Stepwise edits to a nanobody modelled against a dihydrofolate reductase

The target was dihydrofolate reductase from a member of the Patescibacteria group, and the sequence used may be one domain of the protein. Dihydrofolate reductase is the enzyme that reduces dihydrofolate to tetrahydrofolate, a cofactor needed for making nucleotides. All structures and all effects on binding described here were computed, and none was measured.

Target sequence: MLSLIAAISENNCIGKDNALLWDIPEDMKHFKNVTFGHIVLMGRNTWESIPEKFRPLPNRKNIVITRDMNYEVPEGVEIYSSIDEALERYKNENVFIIGGSSIYKQTIEKAEQLFITEVHKVVDGDVFFPEIDKNLFKEIEREKHEGFDFVLYIRSL

The binder was a nanobody, a single antibody domain that meets its target mainly through three loops, CDR1, CDR2 and CDR3. Its residues are numbered sequentially along the chain shown, not by an antibody scheme.

Starting nanobody sequence: QVQLVESGGGVVQAGGSLRLSCAASGSTDRITVLAWYRQAPGNVRRLVAAIAKNSDFDNYEDSVRGRFTISRDNAENTVSLQMNSLKPEDTAIYYCNVDIRIGRGRETTESWGQGTQVTVSS

Structure prediction before any mutation:
Amino acid sequence: MLSLIAAISENNCIGKDNALLWDIPEDMKHFKNVTFGHIVLMGRNTWESIPEKFRPLPNRKNIVITRDMNYEVPEGVEIYSSIDEALERYKNENVFIIGGSSIYKQTIEKAEQLFITEVHKVVDGDVFFPEIDKNLFKEIEREKHEGFDFVLYIRSL
Amino acid sequence: QVQLVESGGGVVQAGGSLRLSCAASGSTDRITVLAWYRQAPGNVRRLVAAIAKNSDFDNYEDSVRGRFTISRDNAENTVSLQMNSLKPEDTAIYYCNVDIRIGRGRETTESWGQGTQVTVSS
């Protein structure tokens, strides 16, 4: 099963290079709970944004997409130069795409589930989540919180 | 600059508990990660546990998982390590450590405490 997990602003922003856009402790807990025991797949920039003391993300198989096959990673972390190769290798597992923008864009149309935290802010960022095609994905669950919602979209087509 | 002062070390019997505390002072607003390391005699310094400043992300060395708990108090600028079910192999100097963001980028530097001795007797 292929899923995407992301937090997005009202203006569809997921990041700005040199800063955190928001600090939502409940979203960090949600991320940990949803991905625990599964596979997390990310681009190199997303991998490098995780503080070194927290890499690899514990209790999850960590996969890094980079064309640099000499890129150094800790034991147990896997490197792939192709998203499709990694997805084929783990086609019988639960795989969560955790970023960044390029990886989300390449994978969203293949995904079965989107775990989206909708943050109730408009932010001045430069990294964006791909448009969610509402003909392809249906909202099936919304948990409302102060300042954000946890939303689950399921592929309908 | 960030200065770190550890406390709570001492001698305890196997099976006992200790709570270490570390107070951070100075320019604490740029701290991003708080951690405990330990160094047993004749060994390299190793990560014991880490916690994010502004989230509940944590990490533990496998040998302490389930026995040790890292926590922080951002209002007091402290990080603590609750150590339960202590074993003789937990005997070490325990060091407080923080990551500090430099400038506007993702680069960090570290600050270290002087260490506090923990001795677990059989």

The site on the enzyme combined helix residues (Pro25, Met28, Phe31, Lys32 and Ser49) with loop residues, among them Asp23, Pro51, Lys53, Phe54, Leu57, Pro58 and Arg60. It therefore offered greasy and aromatic surface interrupted by charge, most of it positive. In the starting model, the binder's CDR3 residues Asp99 and Glu110 formed salt bridges with the target's Lys53, and Asn97 hydrogen-bonded to the same lysine. From CDR2, Asn59 hydrogen-bonded to the backbone of Lys53, while Phe57 lay against Met28, Phe31 and Lys32. Val33 in CDR1 touched Pro51, Lys53 and Phe54. Each edit below was compared with the best-ranked design at that point, called the parent.

Step 1 made the edit N54R in CDR2. The variant ranked better than the starting design and became the new parent. Asn54 had made only marginal contact with the target's Asp23 and Pro25, whereas the modelled Arg54 formed a salt bridge with Asp23. The likely reason is charge, since a positive side chain was placed beside a negative one. Val33 lost its contact with Pro51 in the same model, evidently a tolerable cost.

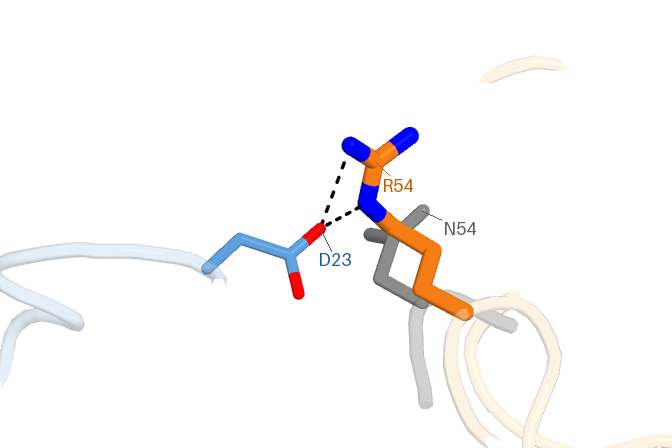
Close-up of N54R, with the old side chain in gray, the new one in orange and the target's Asp23 in blue. The close-ups each come from a single predicted structure, whose polar contacts are dashed; a bond that most other predictions lack is treated as absent in the text.

Step 2 made the edit D56L, also in CDR2. It was computed to be strongly unfavorable, and the parent was kept. Asp56 had sat at the edge of the contact, near the target's Lys29 and Lys32. The leucine variant gave no placement that could be trusted, so its new contacts are unknown. A plausible reason is that leucine removed a negative charge from a neighborhood of lysines.

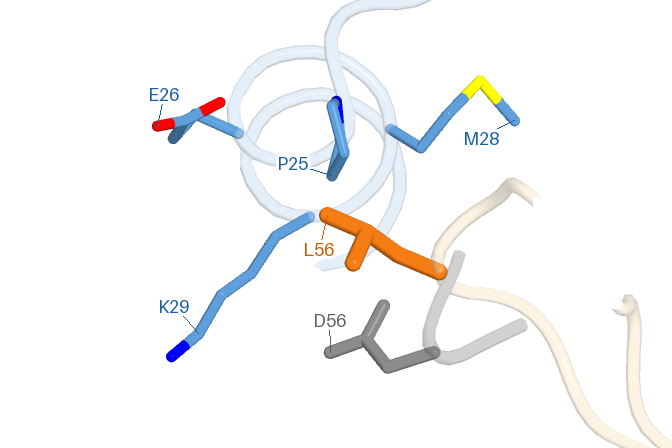
Close-up of D56L, with the variant laid onto the earlier design's pose, near Pro25, Glu26, Met28 and Lys29 of the target.

Step 3 made the edit N59A, near the end of CDR2. The variant ranked far worse and was not carried forward. In the parent, the side chain of Asn59 hydrogen-bonded to the backbone of the target's Lys53 and also touched Phe54. Alanine has no polar group with which to make that bond, which probably accounts for much of the loss, although the model of the variant was too uncertain to show what replaced it.

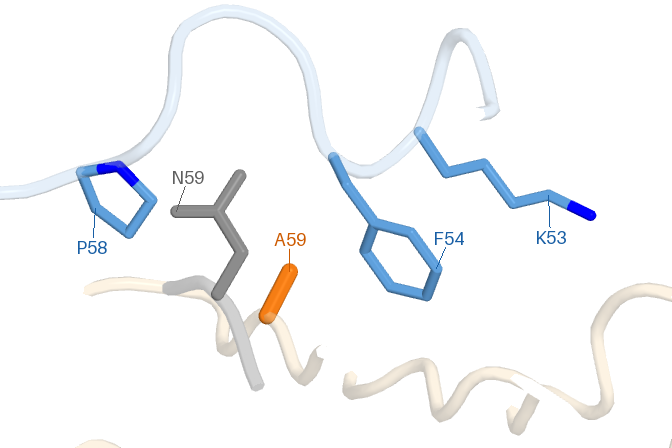
Close-up of N59A, with Lys53, Phe54 and Pro58 of the target.

Step 4 made the edit F57M in CDR2. This was predicted to destabilize the complex, and the parent stood. Phe57 had lain against Phe31, Lys32 and Phe54 of the target. Methionine is also hydrophobic but has no aromatic ring, and that difference may explain the poorer rank. The interface of the variant was not modelled with confidence.

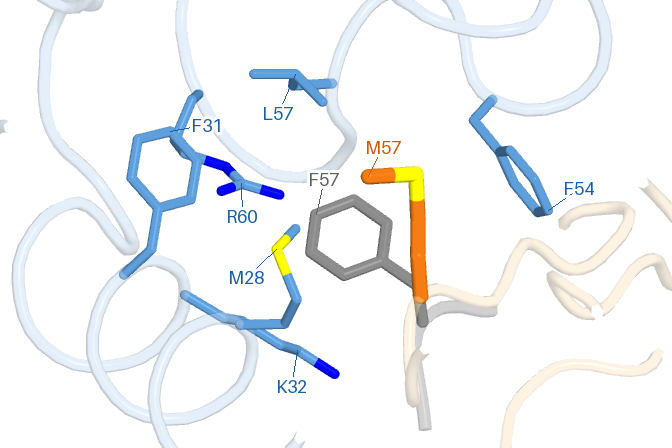
Close-up of F57M, with Met28, Phe31, Lys32, Phe54, Leu57 and Arg60 of the target.

Step 5 returned to the same position with the edit F57S. It ranked far worse than the parent and was dropped. The phenylalanine contacts at stake were the same three, with Phe31, Lys32 and Phe54. Serine is small and polar, so it could be expected to cover little of this greasy surface. Again, no reliable arrangement of the variant was obtained.

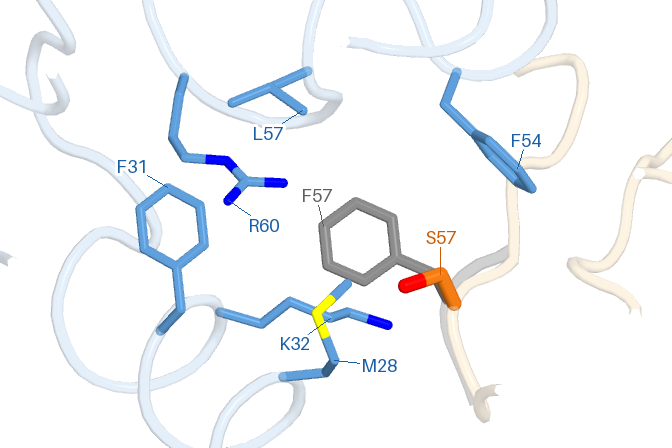
Close-up of F57S, with Met28, Phe31, Lys32, Phe54, Leu57 and Arg60 of the target.

Step 6 moved to CDR3 with the edit D99V. The variant was computed to be far less favorable than the parent, which was retained. Asp99 had formed a salt bridge with the target's Lys53. Valine carries no charge and cannot form one, which is the simplest explanation for the result, though the variant's own pose remained unclear.

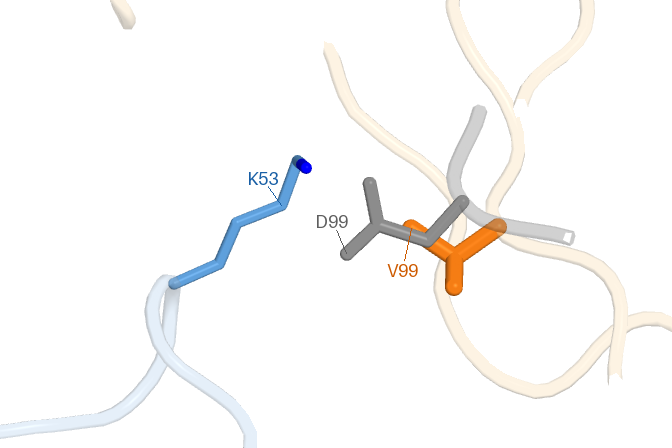
Close-up of D99V, with Lys53 of the target.

Step 7 made the edit A50K, at the start of CDR2. It was predicted to destabilize the complex by a large margin, and the parent did not change. Ala50 was a small residue resting against the target's Lys53 and Phe54. Lysine is much longer and brings a positive charge close to another lysine, so crowding, repulsion or both may have been to blame. The model did not settle which, because the variant had no dependable pose.

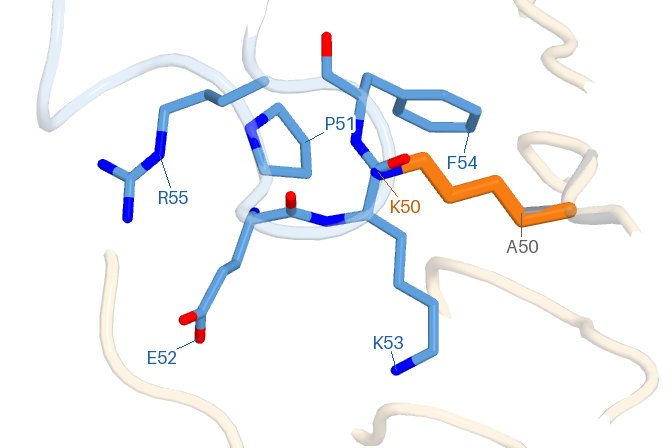
Close-up of A50K, with the variant laid onto the earlier design's pose, near Pro51, Glu52, Lys53, Phe54 and Arg55 of the target.

Step 8 made a second edit at the CDR3 aspartate, D99Y. It too ranked far worse than the parent and was set aside. The salt bridge between Asp99 and the target's Lys53 was again what stood to be lost. Tyrosine is polar at its tip but normally uncharged, so, like valine, it could not replace that pairing. Where the tyrosine would settle could not be predicted with confidence.

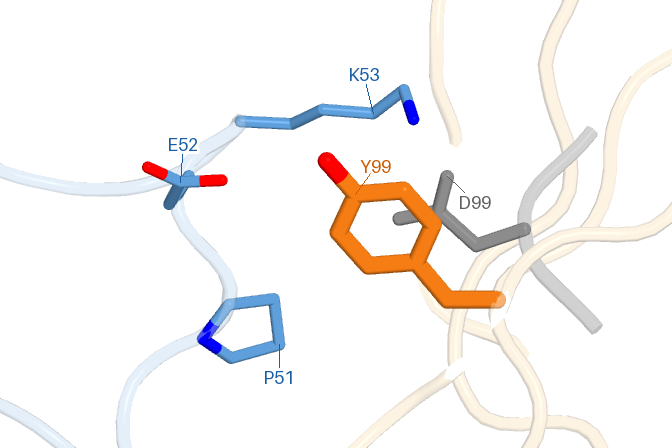
Close-up of D99Y, with Pro51, Glu52 and Lys53 of the target.

Step 9 made the edit N97H in CDR3. The outcome was strongly unfavorable by computation, and the parent was kept. Asn97 had hydrogen-bonded to the target's Lys53. Histidine is also polar, but it is bulkier and can carry a positive charge, either of which might suit a lysine neighbor poorly. With no trustworthy model of the variant, this reason stays tentative.

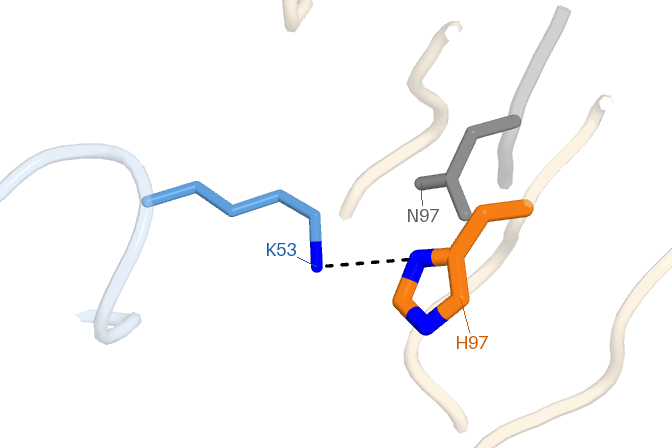
Close-up of N97H, with Lys53 of the target.

Step 10 made the edit A52F in CDR2. The variant ranked far better than its parent and was carried forward, so the parent now held both Arg54 and Phe52. Ala52 had touched only the target's Phe54, while Phe52 reached Met28, Pro51 and Phe54. A large aromatic side chain probably covered more of this hydrophobic patch than a single methyl group could. The neighboring Phe57 also gained a contact with Pro58.

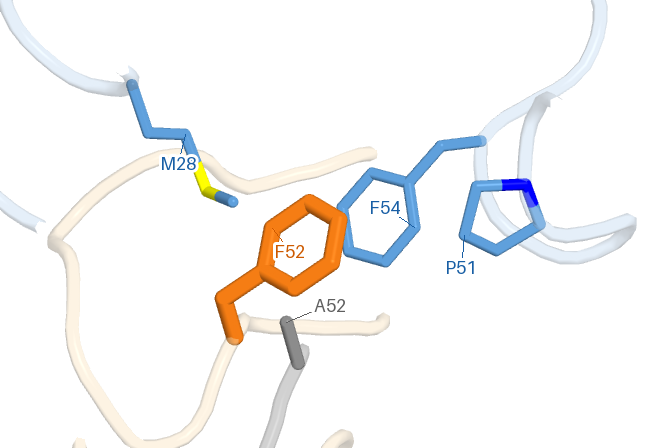
Close-up of A52F, with Met28, Pro51 and Phe54 of the target.

Step 11 made the edit D56N in CDR2. It was predicted to destabilize the complex severely, and the parent remained in place. In this parent, Asp56 formed a salt bridge with the target's Lys32 and a hydrogen bond to it through its own backbone. Asn56 kept no steady contact with the target. Asparagine is close to aspartate in size but neutral, so the missing charge is the likeliest cause, which also agrees with the leucine result. Nearby, Arg54 lost its contact with Pro25, and Phe57 and Asn59 both lost Pro58, while Val33 regained Pro51.

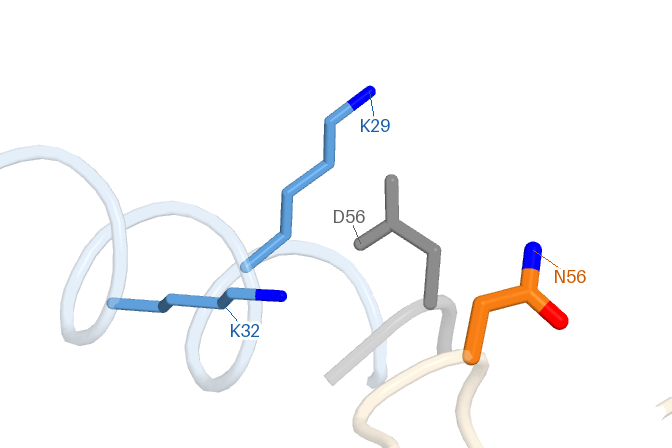
Close-up of D56N, with Lys29 and Lys32 of the target.

Step 12 made the edit F57W in CDR2. The variant ranked about level with the parent and was not adopted. Phe57 had touched Met28, Phe31, Lys32, Phe54, Pro58 and Arg60 of the target. Trp57 kept all of these and added Leu57, which suggests that either aromatic ring can serve here. Elsewhere, Val33 gained Lys53, but the backbone hydrogen bond from Asp56 to Lys32 was lost. The contacts alone do not show whether these changes offset one another.

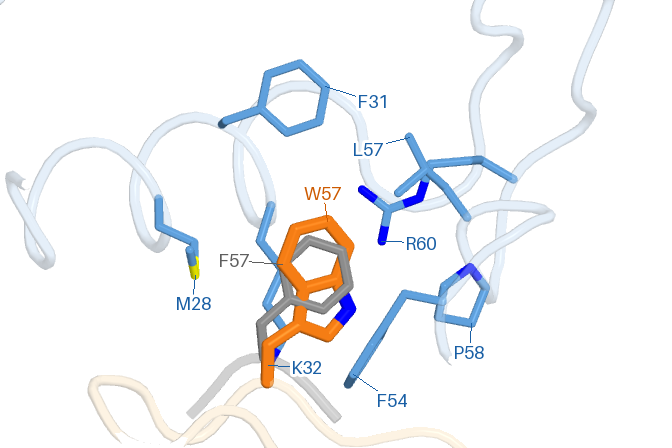
Close-up of F57W, with Met28, Phe31, Lys32, Phe54, Leu57, Pro58 and Arg60 of the target.

Step 13 made the edit F52P in CDR2. It ranked far worse, and the parent kept its phenylalanine. Phe52 had been in contact with the target's Met28, Pro51 and Phe54. Proline is smaller, lacks an aromatic ring and restricts the backbone, so it may have cost both coverage and loop shape. No confident model of the variant was available to separate the two.

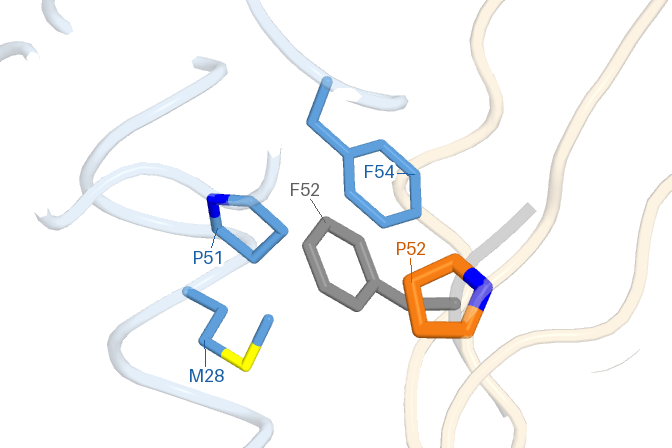
Close-up of F52P, with Met28, Pro51 and Phe54 of the target.

Step 14 made the edit V33I in CDR1. It was computed to be favorable, and the variant became the parent, now carrying Arg54, Phe52 and Ile33. Val33 had touched only Phe54 of the target in the previous parent, whereas Ile33 met Pro51, Lys53 and Phe54. Isoleucine is slightly larger and just as hydrophobic, which probably let it fill the contact more fully.

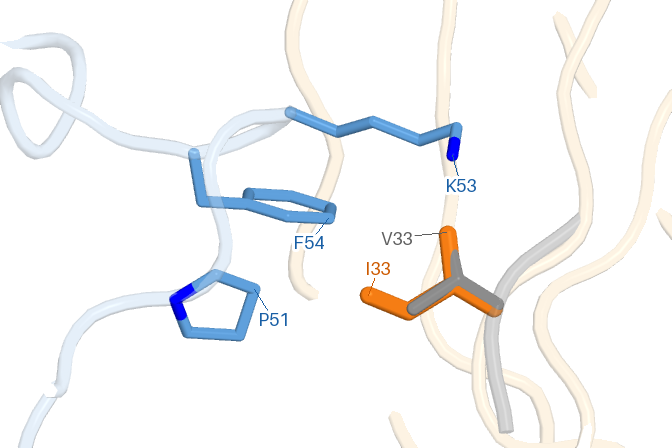
Close-up of V33I, with Pro51, Lys53 and Phe54 of the target.

Step 15 made the edit I33E at the same CDR1 position. The variant ranked far worse and was discarded. Glutamate might have been expected to pair with the target's Lys53, but the model gave no dependable pose in which it did so. Putting a charge where Ile33 had rested against Pro51 and Phe54 as well as Lys53 was probably the greater cost.

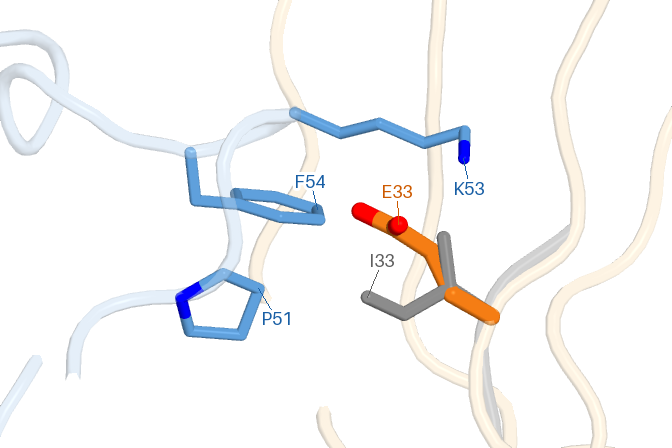
Close-up of I33E, with the variant laid onto the earlier design's pose, near Pro51, Lys53 and Phe54 of the target.

Step 16 made the edit F52A in CDR2, restoring the original residue within the newer parent. It was predicted to destabilize the complex, and Phe52 stayed. Ala52 kept the contact with the target's Phe54 but lost those with Met28 and Pro51, as its smaller size would suggest. Ser55 also lost Met28, and a new contact between Phe57 and Phe31 did not make up the difference.

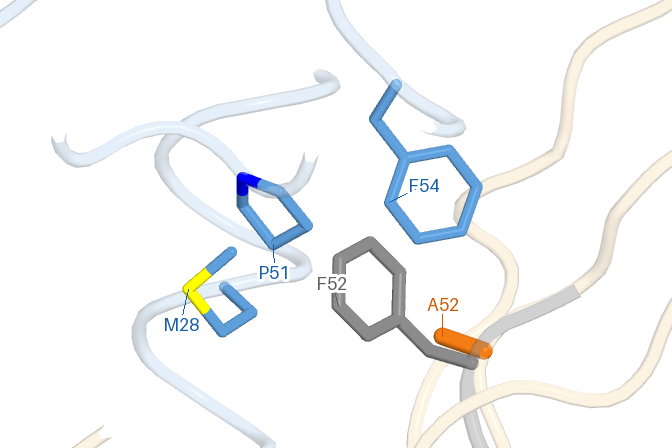
Close-up of F52A, with Met28, Pro51 and Phe54 of the target.

Step 17 made the edit N59M in CDR2. The variant ranked worse than the parent, which was left unchanged. Met59 still touched the target's Phe54 and Pro58, but the side-chain hydrogen bond to the backbone of Lys53 was gone. Because the hydrophobic contacts survived, the missing polar bond is the likelier explanation. Phe57 also lost its contact with Leu57.

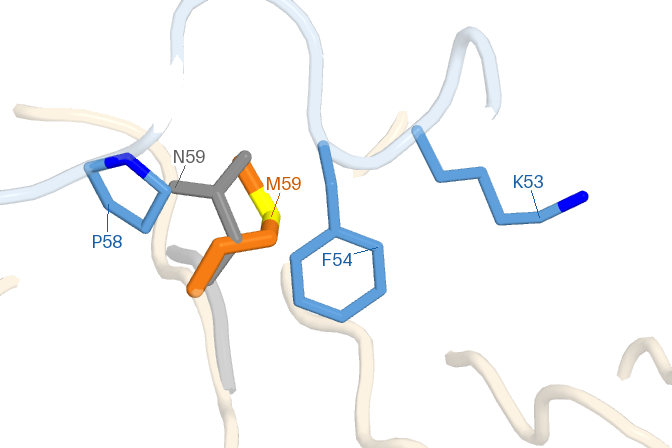
Close-up of N59M, with Lys53, Phe54 and Pro58 of the target.

Step 18 made the edit I33W in CDR1. It was computed to be far less favorable, and the parent kept Ile33. That residue had contacted Pro51, Lys53 and Phe54 of the target. Tryptophan is hydrophobic too, but much larger, so it may not have fitted the space. The variant's pose was too uncertain to confirm this.

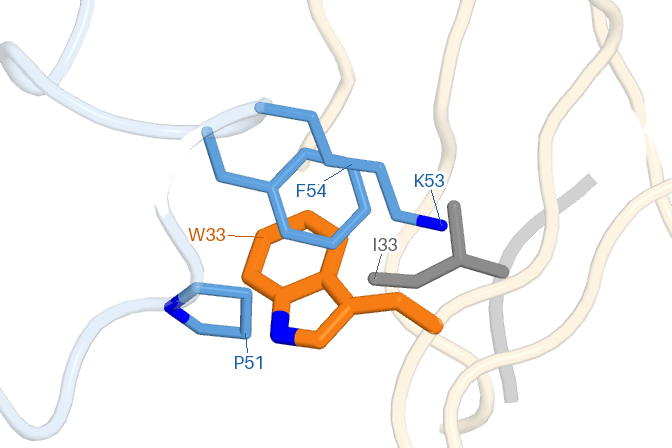
Close-up of I33W, with Pro51, Lys53 and Phe54 of the target.

The best design overall was therefore the parent from step 14, which combined N54R + A52F + V33I and ranked far better than the starting nanobody.

Final nanobody sequence: QVQLVESGGGVVQAGGSLRLSCAASGSTDRITILAWYRQAPGNVRRLVAAIFKRSDFDNYEDSVRGRFTISRDNAENTVSLQMNSLKPEDTAIYYCNVDIRIGRGRETTESWGQGTQVTVSS

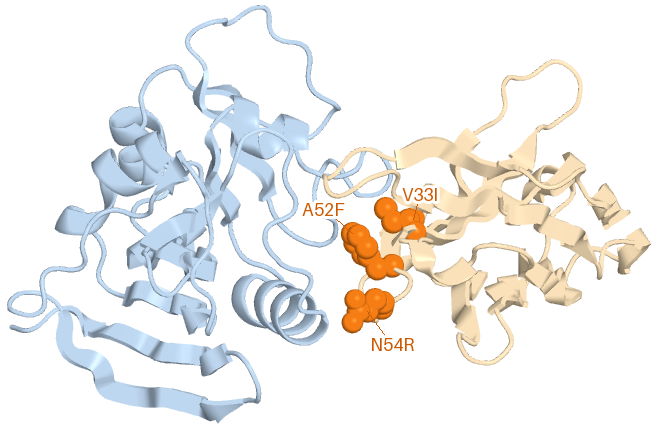
The whole final complex, with the target in pale blue, the binder in pale orange and the side chains that differ from the start as orange spheres.

Taken together, the predictions favor a binder that surrounds the target's Lys53 with negative and polar groups and covers the greasy surface beside it. Position 99 appeared to need a negative charge for Lys53, since neither valine nor tyrosine could stand in for aspartate. Position 56 likewise favored aspartate, close to Lys32. Asparagine was preferred at position 59, where its side chain reached the backbone of Lys53, and at position 97, although only histidine was tried there.

For the hydrophobic surface, position 57 favored an aromatic ring, with phenylalanine and tryptophan nearly equal. Position 52 favored phenylalanine over alanine and proline, against Met28, Pro51 and Phe54. Position 33 favored a mid-sized hydrophobic residue, with isoleucine ahead of valine, and both glutamate and tryptophan far behind isoleucine. At position 54, arginine was favored for its pairing with Asp23, though no other replacement was tested.

What the predictions advise against is removing negative charge near Lys32 or Lys53, adding a long positive side chain at position 50, and putting small or polar residues where an aromatic ring covers the surface. Several of the poorest variants had no reliable pose, so the reasons given for them are less certain than their ranks. Glu110, which also formed a salt bridge with Lys53 in the final model, was never varied, and its importance remains an open question.